Mutating a nanobody against a YolD-like protein

The target was a YolD-like family protein from Niallia, possibly one domain of it: MRSLELDEDKWNDIDVLIHEAMEYNQLLKYSLYNNGYINTLIGRTVYIDYLNNQLRIQDEKDYIHYVSFRKLVDVERA

The starting nanobody, numbered sequentially like the target: QVQLVESGGGLVQAGGSLRLSCAVSGRILPIDGVGWFRQAPGKEREFVATIRVDDGKLLYADSVKGRFTISRDTAKNMVFLQMNSLKIEDTALYYCAVARLRSDTTLTSASDYKYWGQGTQVTVSS

Folding the sequences together gives this model.
């Protein structure tokens, strides 16, 4: 099953924001699609797993979330 | 740009082995396949091997089955091509490539692949 797909401009915006935030170790707000609903996660990307289409996002309680690129709807400054 | 940087090419005698590496970085986008193609002088770019990302299925060209092994190390964002029992006809420029597909495909055609590295030369001598 294919996930929701973002357009190229949105992926460009998300890409820039995540890379910038990783460089400066900043928190972001991630909007995630799960089964028809959008949920939010506050955290920082600590690893980009290009070969599994996955972000590893550490939240403010230091838990690591494994988030598929295909579930990502939006990313904003926290 | 998804960035792909190949390494590990060189000169090797027939029957020998080489291991090619591809470092994947850059733009964050979903990918459907990552693999290797090669191009000998005067020939079209030829499929070698690929990994379908979502389920890990490995696909090989018939000409390399049993001799080449594709693998990935996700902790390092690296893709590898282990080439054993090399033949003179394996001489080519080897490219790492990434496919972003929007429908079912075989991942064995160069037209399925959007992002390409610069290539690493493999030369097999007698």
């Amino acid at each position: 099953m294919r996930s929701l797909e973002l357009d190229e401009d949105k992926w460009n915006d998300i890409d820039v924001l995540i890379h910038e935030a990783m460089e400066y170790n900043q928190l972001l707000k991630y909007s995630l699609y799960n089964n028809g609903y959008i949920n939010t996660l506050i955290g920082r990307t600590v690893y980009i797993d290009y070969l599994n289409n996955q972000l590893r996002i550490q939240d403010e309680k230091d838990y690591i979330h494994y988030v598929s690129f295909r579930k990502l709807v939006d990313v904003e400054r926290a | 740009q998804v960035q792909l940087v190949e390494s590990g090419g060189g000169l090797v005698q027939a029957g020998g082995s080489l291991r090619l590496s591809c470092a994947v970085s850059g733009r964050i986008l979903p990918i459907d396949g990552v693999g290797w193609f090669r191009q000998a002088p005067g020939k079209e770019r030829e499929f070698v091997a690929t990994i379908r990302v979502d389920d890990g299925k490995l696909l090989y060209a018939d000409s390399v089955k049993g001799r080449f092994t594709i693998s990935r190390d996700t902790a390092k964002n690296m893709v590898f091509l282990q080439m054993n029992s090399l033949k003179i006809e394996d001489t080519a420029l080897y490219y790492c490539a990434v496919a972003r597909l929007r429908s079912d495909t075989t991942l064995t055609s160069a037209s399925d692949y959007k992002y390409w590295g610069q290539g690493t030369q493999v030369t097999v001598s007698s």

All structures and binding effects here, however plausible, were computed and not measured.

The first step was L29I in the binder's CDR1, where Leu29 rested against target Trp11. The binder with L29I was predicted to bind more avidly than the starting design and became the template, the best design so far. Ile29 touched the same tryptophan, so the contacts did not explain the gain. Its branch next to the backbone may have steadied the loop.

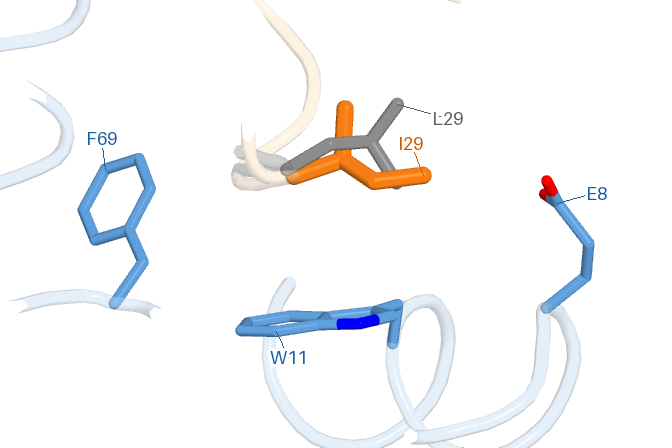
L29I near target Glu8, Trp11 and Phe69, with the old side chain in gray, the new one in orange and target residues in blue. Only one of the repeated predictions is pictured each time, with dashes for its possible hydrogen bonds; only those that persist from model to model count as bonds in the text.

The next step combined G26Y in CDR1 with L101R and T105G in CDR3. Gly26 made backbone hydrogen bonds to target His19 and Tyr50, while Leu101 and Thr105 had no lasting contact. The variant was expected to bind more tightly than the template and replaced it. Tyr26 gave up the His19 bond, kept the one to Tyr50 and laid its ring against that residue. The new CDR3 residues did not engage the target. Aromatic packing was thus a plausible source of the gain, though no mutation was tested alone.

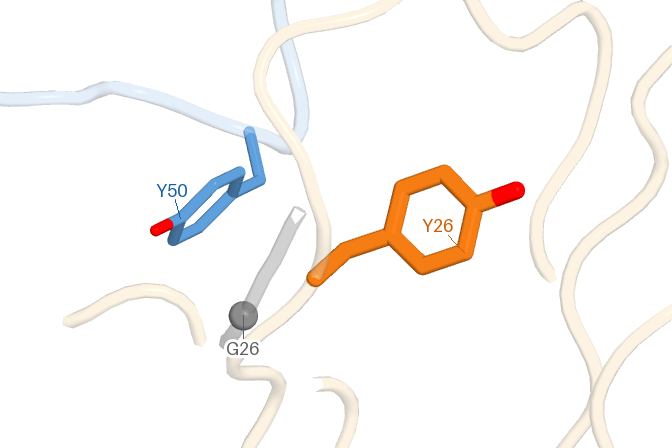
G26Y beside target Tyr50.

I28K changed a CDR1 residue that lay among target Asp15, Ile18, His19, Ile48, Leu55 and Phe69, its backbone hydrogen-bonded to Asp15. Under I28K, predicted affinity fell sharply, and the template was kept. The variant could not be placed on the target reliably. Burying a charged amine in this largely hydrophobic pocket probably cost more than the nearby aspartate could repay.

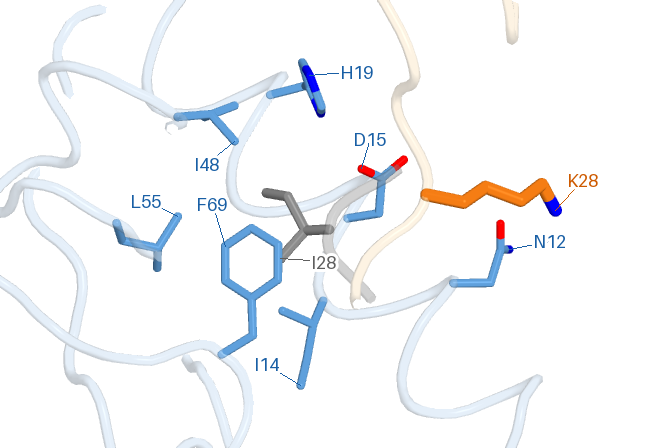
I28K overlaid on the template's pose, among target Asp15, His19, Ile48, Leu55 and Phe69.

D32F, also in CDR1, replaced an aspartate that formed a salt bridge with target Arg70. The binder with D32F was predicted to bind about as avidly as the template, which stayed in place. Phe32 only grazed Arg70. The salt bridge apparently added little, perhaps because binder Asp54 could pair with the same arginine.

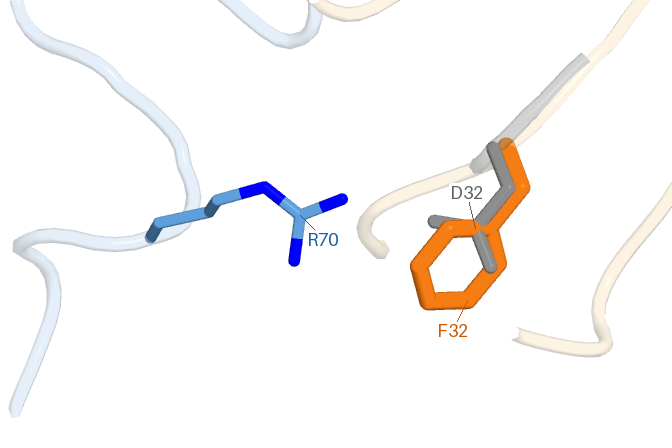
D32F beside target Arg70.

Y26R, I28L and I31V came together in CDR1. Tyr26 lay against target Tyr50, Ile28 filled the hydrophobic pocket, and the Ile31 backbone bonded to target Asn53. This variant was expected to bind far less tightly than the template and was dropped. Arg26 still met Tyr50 and added a hydrogen bond to Asn53, while Val31 added a backbone bond to target Arg70. Leu28 reached target Trp11 but lost His19 and Leu55. A poorer pocket fit may have outweighed the new bonds, though the three effects could not be separated.

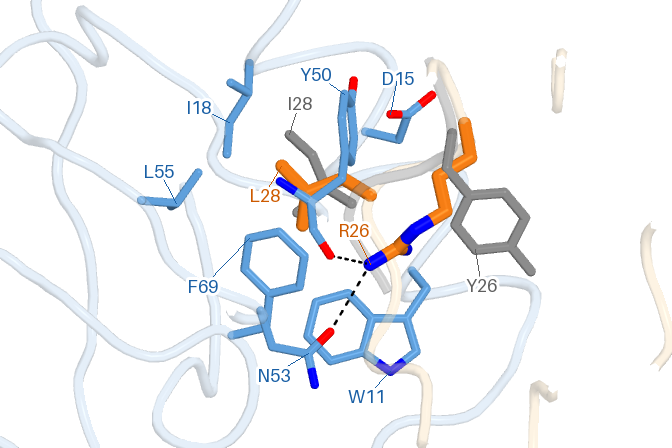
I28L and Y26R with target Trp11, Asp15, Ile18, Tyr50, Asn53, Leu55 and Phe69.

The following step paired Y26T with P30V. Tyr26 leaned on target Tyr50, and Pro30, in the same loop, sat against target Trp11, Phe69 and Arg70. Under these mutations, computed affinity dropped steeply, so the template stood. Thr26 kept only the backbone bond to Tyr50, Val30 lost Trp11, and binder Asp32 parted from Arg70. Less packing against the target's aromatic rings, and a looser loop without proline, were both possible causes.

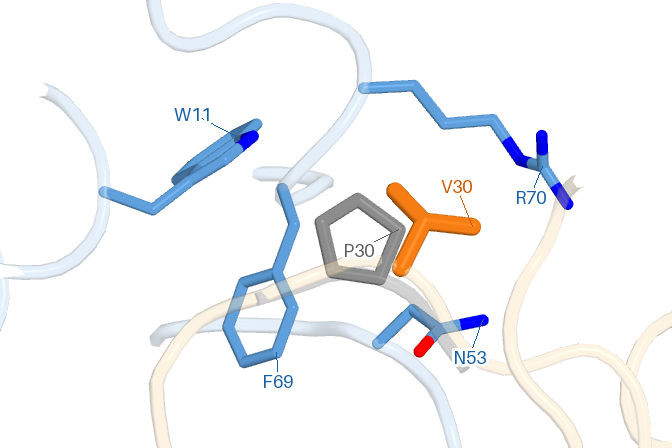
P30V near target Trp11, Asn53, Phe69 and Arg70.

R27Y and P30D in CDR1 were joined by V53P in CDR2. Arg27 formed a salt bridge with target Glu8, Pro30 touched the Trp11 and Phe69 rings, and Val53 touched target Asn52. The binder with these mutations was predicted to bind much less avidly than the template and was set aside. No dependable binding mode emerged. The lost charge pair, a carboxylate beside aromatic rings, or a proline distorting CDR2 could each have contributed.

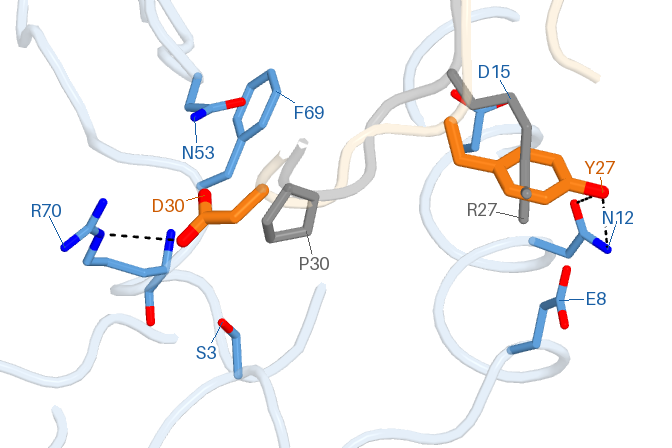
P30D and R27Y near target Glu8, Asn12, Asp15, Phe69 and Arg70.

Y26G, I29L and P30G were then made together. Tyr26 contacted target Tyr50, while Ile29 and Pro30 shared target Trp11. The variant was expected to bind much less tightly than the template, which was retained. CDR1 appeared to slip by a residue: Leu29 took over much of the pocket and the backbone bond to target Asp15, Ile28 moved to Tyr50, and Arg27 left target Glu8. Gly26 bonded to target His19 again, and Gly30 to Asn53. Two glycines and no proline probably left the loop too flexible to hold its register.

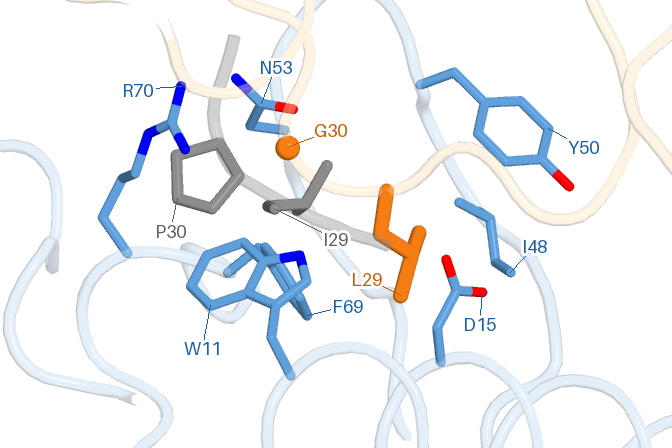
I29L and P30G with target Trp11, Asp15, Ile48, Tyr50, Asn53 and Phe69.

The next step joined I28V to T106D. Ile28 occupied the hydrophobic pocket, and Thr106 in CDR3 had no persistent contact. Under this pair, predicted affinity went up, and the variant became the template. Val28 let go of target His19 but kept Asp15, Ile18, Ile48, Leu55 and Phe69, along with the backbone bond. Asp106 made no stable contact. Valine, beta-branched like isoleucine but smaller, may have fitted more easily, but the contacts showed no clear gain and the credit belonged to the pair.

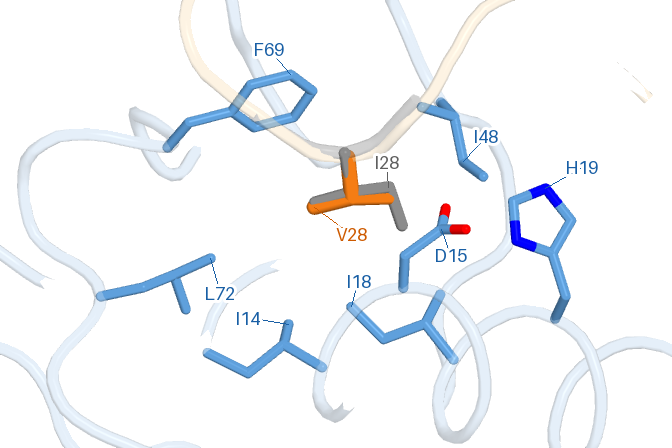
I28V among target Asp15, Ile18, His19, Ile48 and Phe69.

Y26S, P30L and I31T altered the CDR1 residues that met target Tyr50, the Trp11, Phe69 and Arg70 patch, and Asn53, respectively. The binder with all three was predicted to bind far less avidly than the template and was not kept. Ser26 and Thr31 preserved their backbone bonds, and Ser26 still touched Tyr50. Leu30 traded Trp11 for Asn53, binder Val28 lost target Leu55, and the Asp32 salt bridge disappeared. Removing proline may again have unsettled the loop, though the other mutations could have shared the blame.

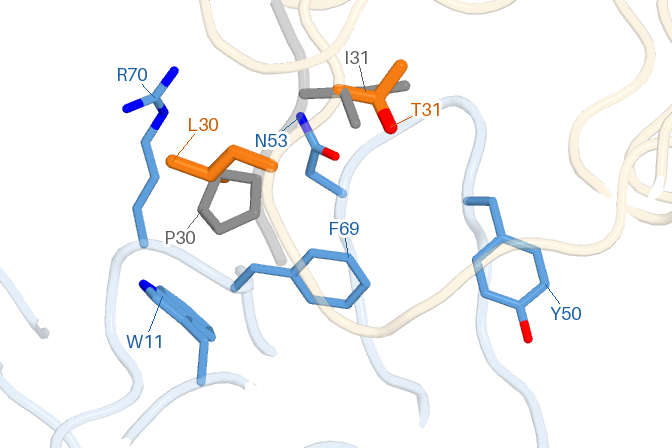
P30L and I31T near target Trp11, Tyr50, Asn53, Phe69 and Arg70.

I29L was then made alone, at the binder isoleucine resting on target Trp11. The I29L variant was expected to bind far less tightly than the template, so Ile29 stayed. Leu29 still touched Trp11, and the contacts again offered no explanation. Together with the first step, this showed a computed preference for isoleucine in two backgrounds, probably a matter of side-chain shape or loop conformation.

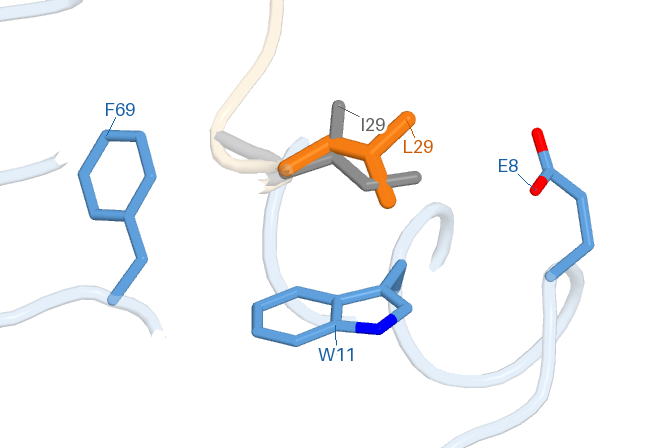
I29L near target Glu8, Trp11 and Phe69.

Y26F, V28M and I29Y changed the binder residues at target Tyr50, the pocket and Trp11, respectively. Under these mutations, modelled affinity fell a long way, and the template was unchanged. Phe26 and Tyr29 kept their predecessors' partners, while Met28 gained target Trp11 and Ile14 but lost Ile48. In the binder's framework, Val24 lost target Leu51, Thr74 lost Asp49, and Asn77 lost a backbone bond to Tyr47. The bulkier residues at 28 and 29 may have pushed the binder slightly out of position.

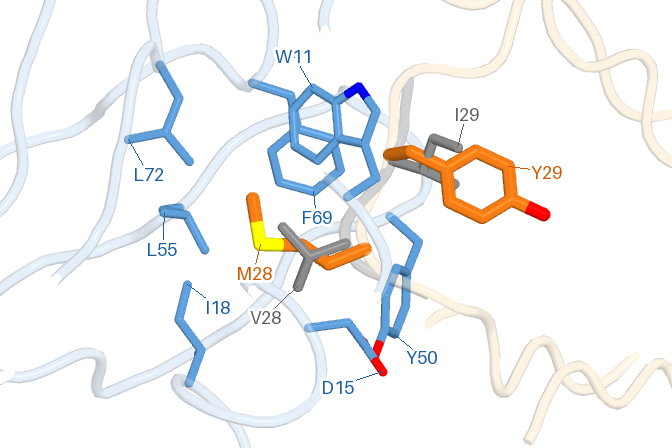
V28M and I29Y with target Trp11, Asp15, Ile18, Leu55 and Phe69.

V28L, D54Q and R100K spanned all three CDRs. Val28 sat in the pocket, Asp54 bonded to target Asn53 and paired with Arg70, and Arg100 paired with target Glu8. The binder with this set was predicted to bind much less avidly than the template and was discarded. Leu28 gained target Trp11 and lost Ile48, while neither Gln54 nor Lys100 held a contact. Either the lost polar interactions or leucine's shape could have been responsible.

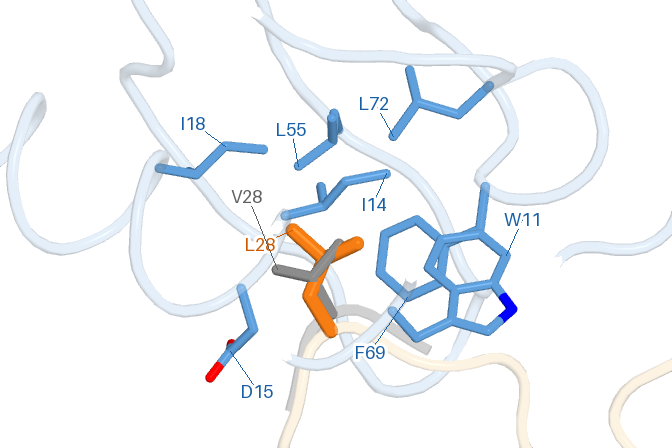
V28L among target Trp11, Ile14, Asp15, Ile18, Leu55 and Phe69.

R27D reversed the charge of the CDR1 arginine paired with target Glu8. The R27D variant was expected to bind far less tightly than the template, which remained. The salt bridge was gone, and Asp27 lay against the like-charged target Asp15. Attraction to this acidic helix had most likely turned into repulsion.

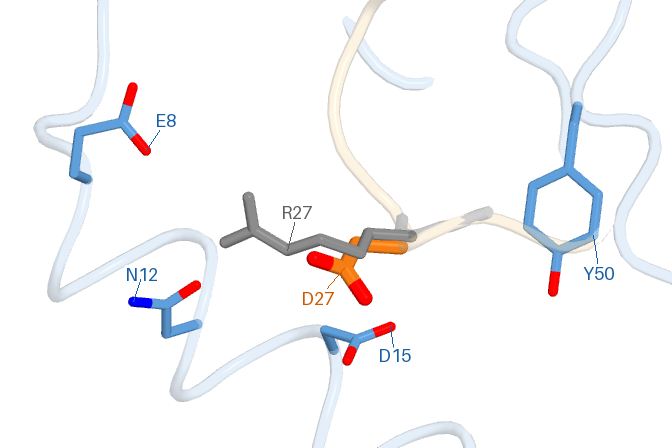
R27D near target Glu8, Asn12, Asp15 and Tyr50.

R27H was combined with P30R. Arg27 paired with target Glu8, and Pro30 nestled against target Trp11, Phe69 and Arg70. Under the two mutations, predicted affinity went down sharply, leaving the template in place. The complex had no trustworthy arrangement. Mostly neutral histidine was probably a poor partner for Glu8, and Arg30 would have brought positive charge close to Arg70.

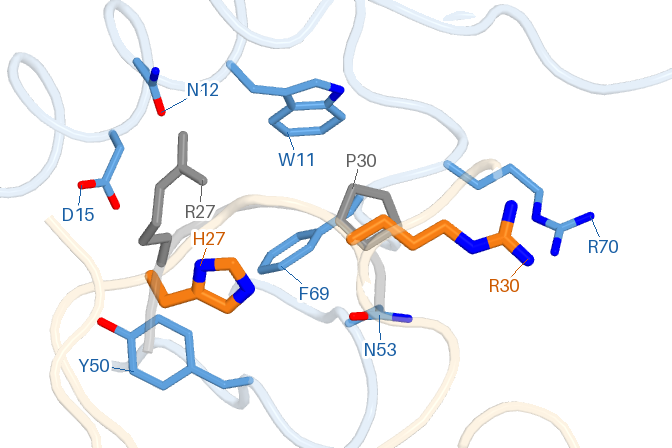
R27H and P30R near target Trp11, Asn12, Asp15, Phe69 and Arg70.

Another step combined I29L, P30Y and V53L. Ile29 and Pro30 both touched target Trp11, Pro30 also met Phe69 and Arg70, and Val53 met target Asn52. The binder with these mutations was predicted to bind far less avidly than the template and was not carried forward. Its position on the target was uncertain. I29L alone had already brought a large predicted loss, so little could be inferred about Tyr30 or Leu53.

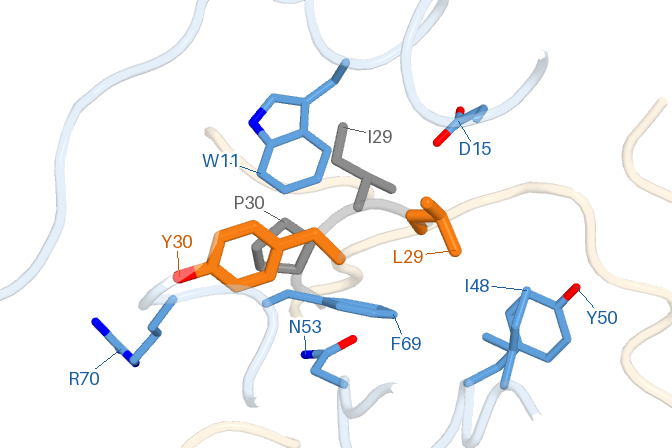
I29L and P30Y near target Trp11, Asn53, Phe69 and Arg70.

D32L was paired with V53E. Asp32 formed a salt bridge with target Arg70, and Val53 rested on target Asn52. The variant was expected to bind about as well as the template, which was kept. Leu32 hardly reached Arg70, and binder Asp54 also lost its salt bridge there, but Glu53 picked up the arginine and hydrogen-bonded to target Asn53. Binder Tyr26 lost its backbone bond to target Tyr50. One acidic partner for Arg70 seemed to have stood in for the others.

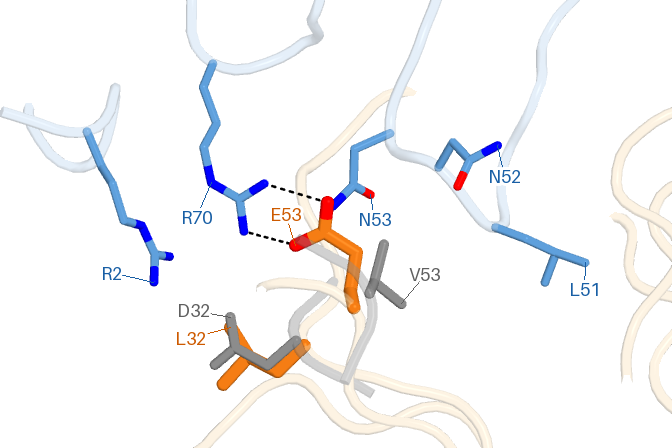
V53E and D32L with target Leu51, Asn52, Asn53 and Arg70.

The best design overall carried G26Y, I28V, L29I, L101R, T105G and T106D. It had a confidently modelled interface and was predicted to bind far more tightly than the starting nanobody.

Its sequence was: QVQLVESGGGLVQAGGSLRLSCAVSYRVIPIDGVGWFRQAPGKEREFVATIRVDDGKLLYADSVKGRFTISRDTAKNMVFLQMNSLKIEDTALYYCAVARRRSDGDLTSASDYKYWGQGTQVTVSS

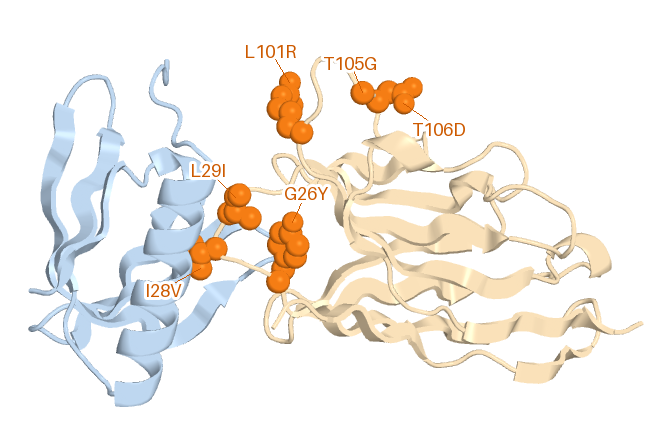
The whole final complex, with the target in pale blue, the binder in pale orange and side chains that differ from the start as orange spheres.

The predictions favored a binder built around a well-ordered CDR1. Position 28 did best with a beta-branched hydrophobic residue, valine or isoleucine, in the pocket formed by target Ile18, Ile48, Leu55 and Phe69, with its backbone bonded to Asp15. Isoleucine at 29 and proline at 30 covered target Trp11, arginine at 27 paired with Glu8, and tyrosine at 26 lay against Tyr50. Support for Tyr26 and Pro30 came only from combined mutations, as did that for Asp54 and Arg100.

Binder framework residues Val24, Arg72, Thr74, Ala75, Asn77 and Val79 met the target from Tyr47 to Asn52, but were never varied. Position 32 tolerated hydrophobic replacements, and the predictions were compatible with an acidic partner for target Arg70 at either 53 or 54. They argued most directly against lysine at 28, aspartate at 27 and leucine at 29. Less directly, they disfavored leucine or methionine at 28 and every tested replacement of Pro30.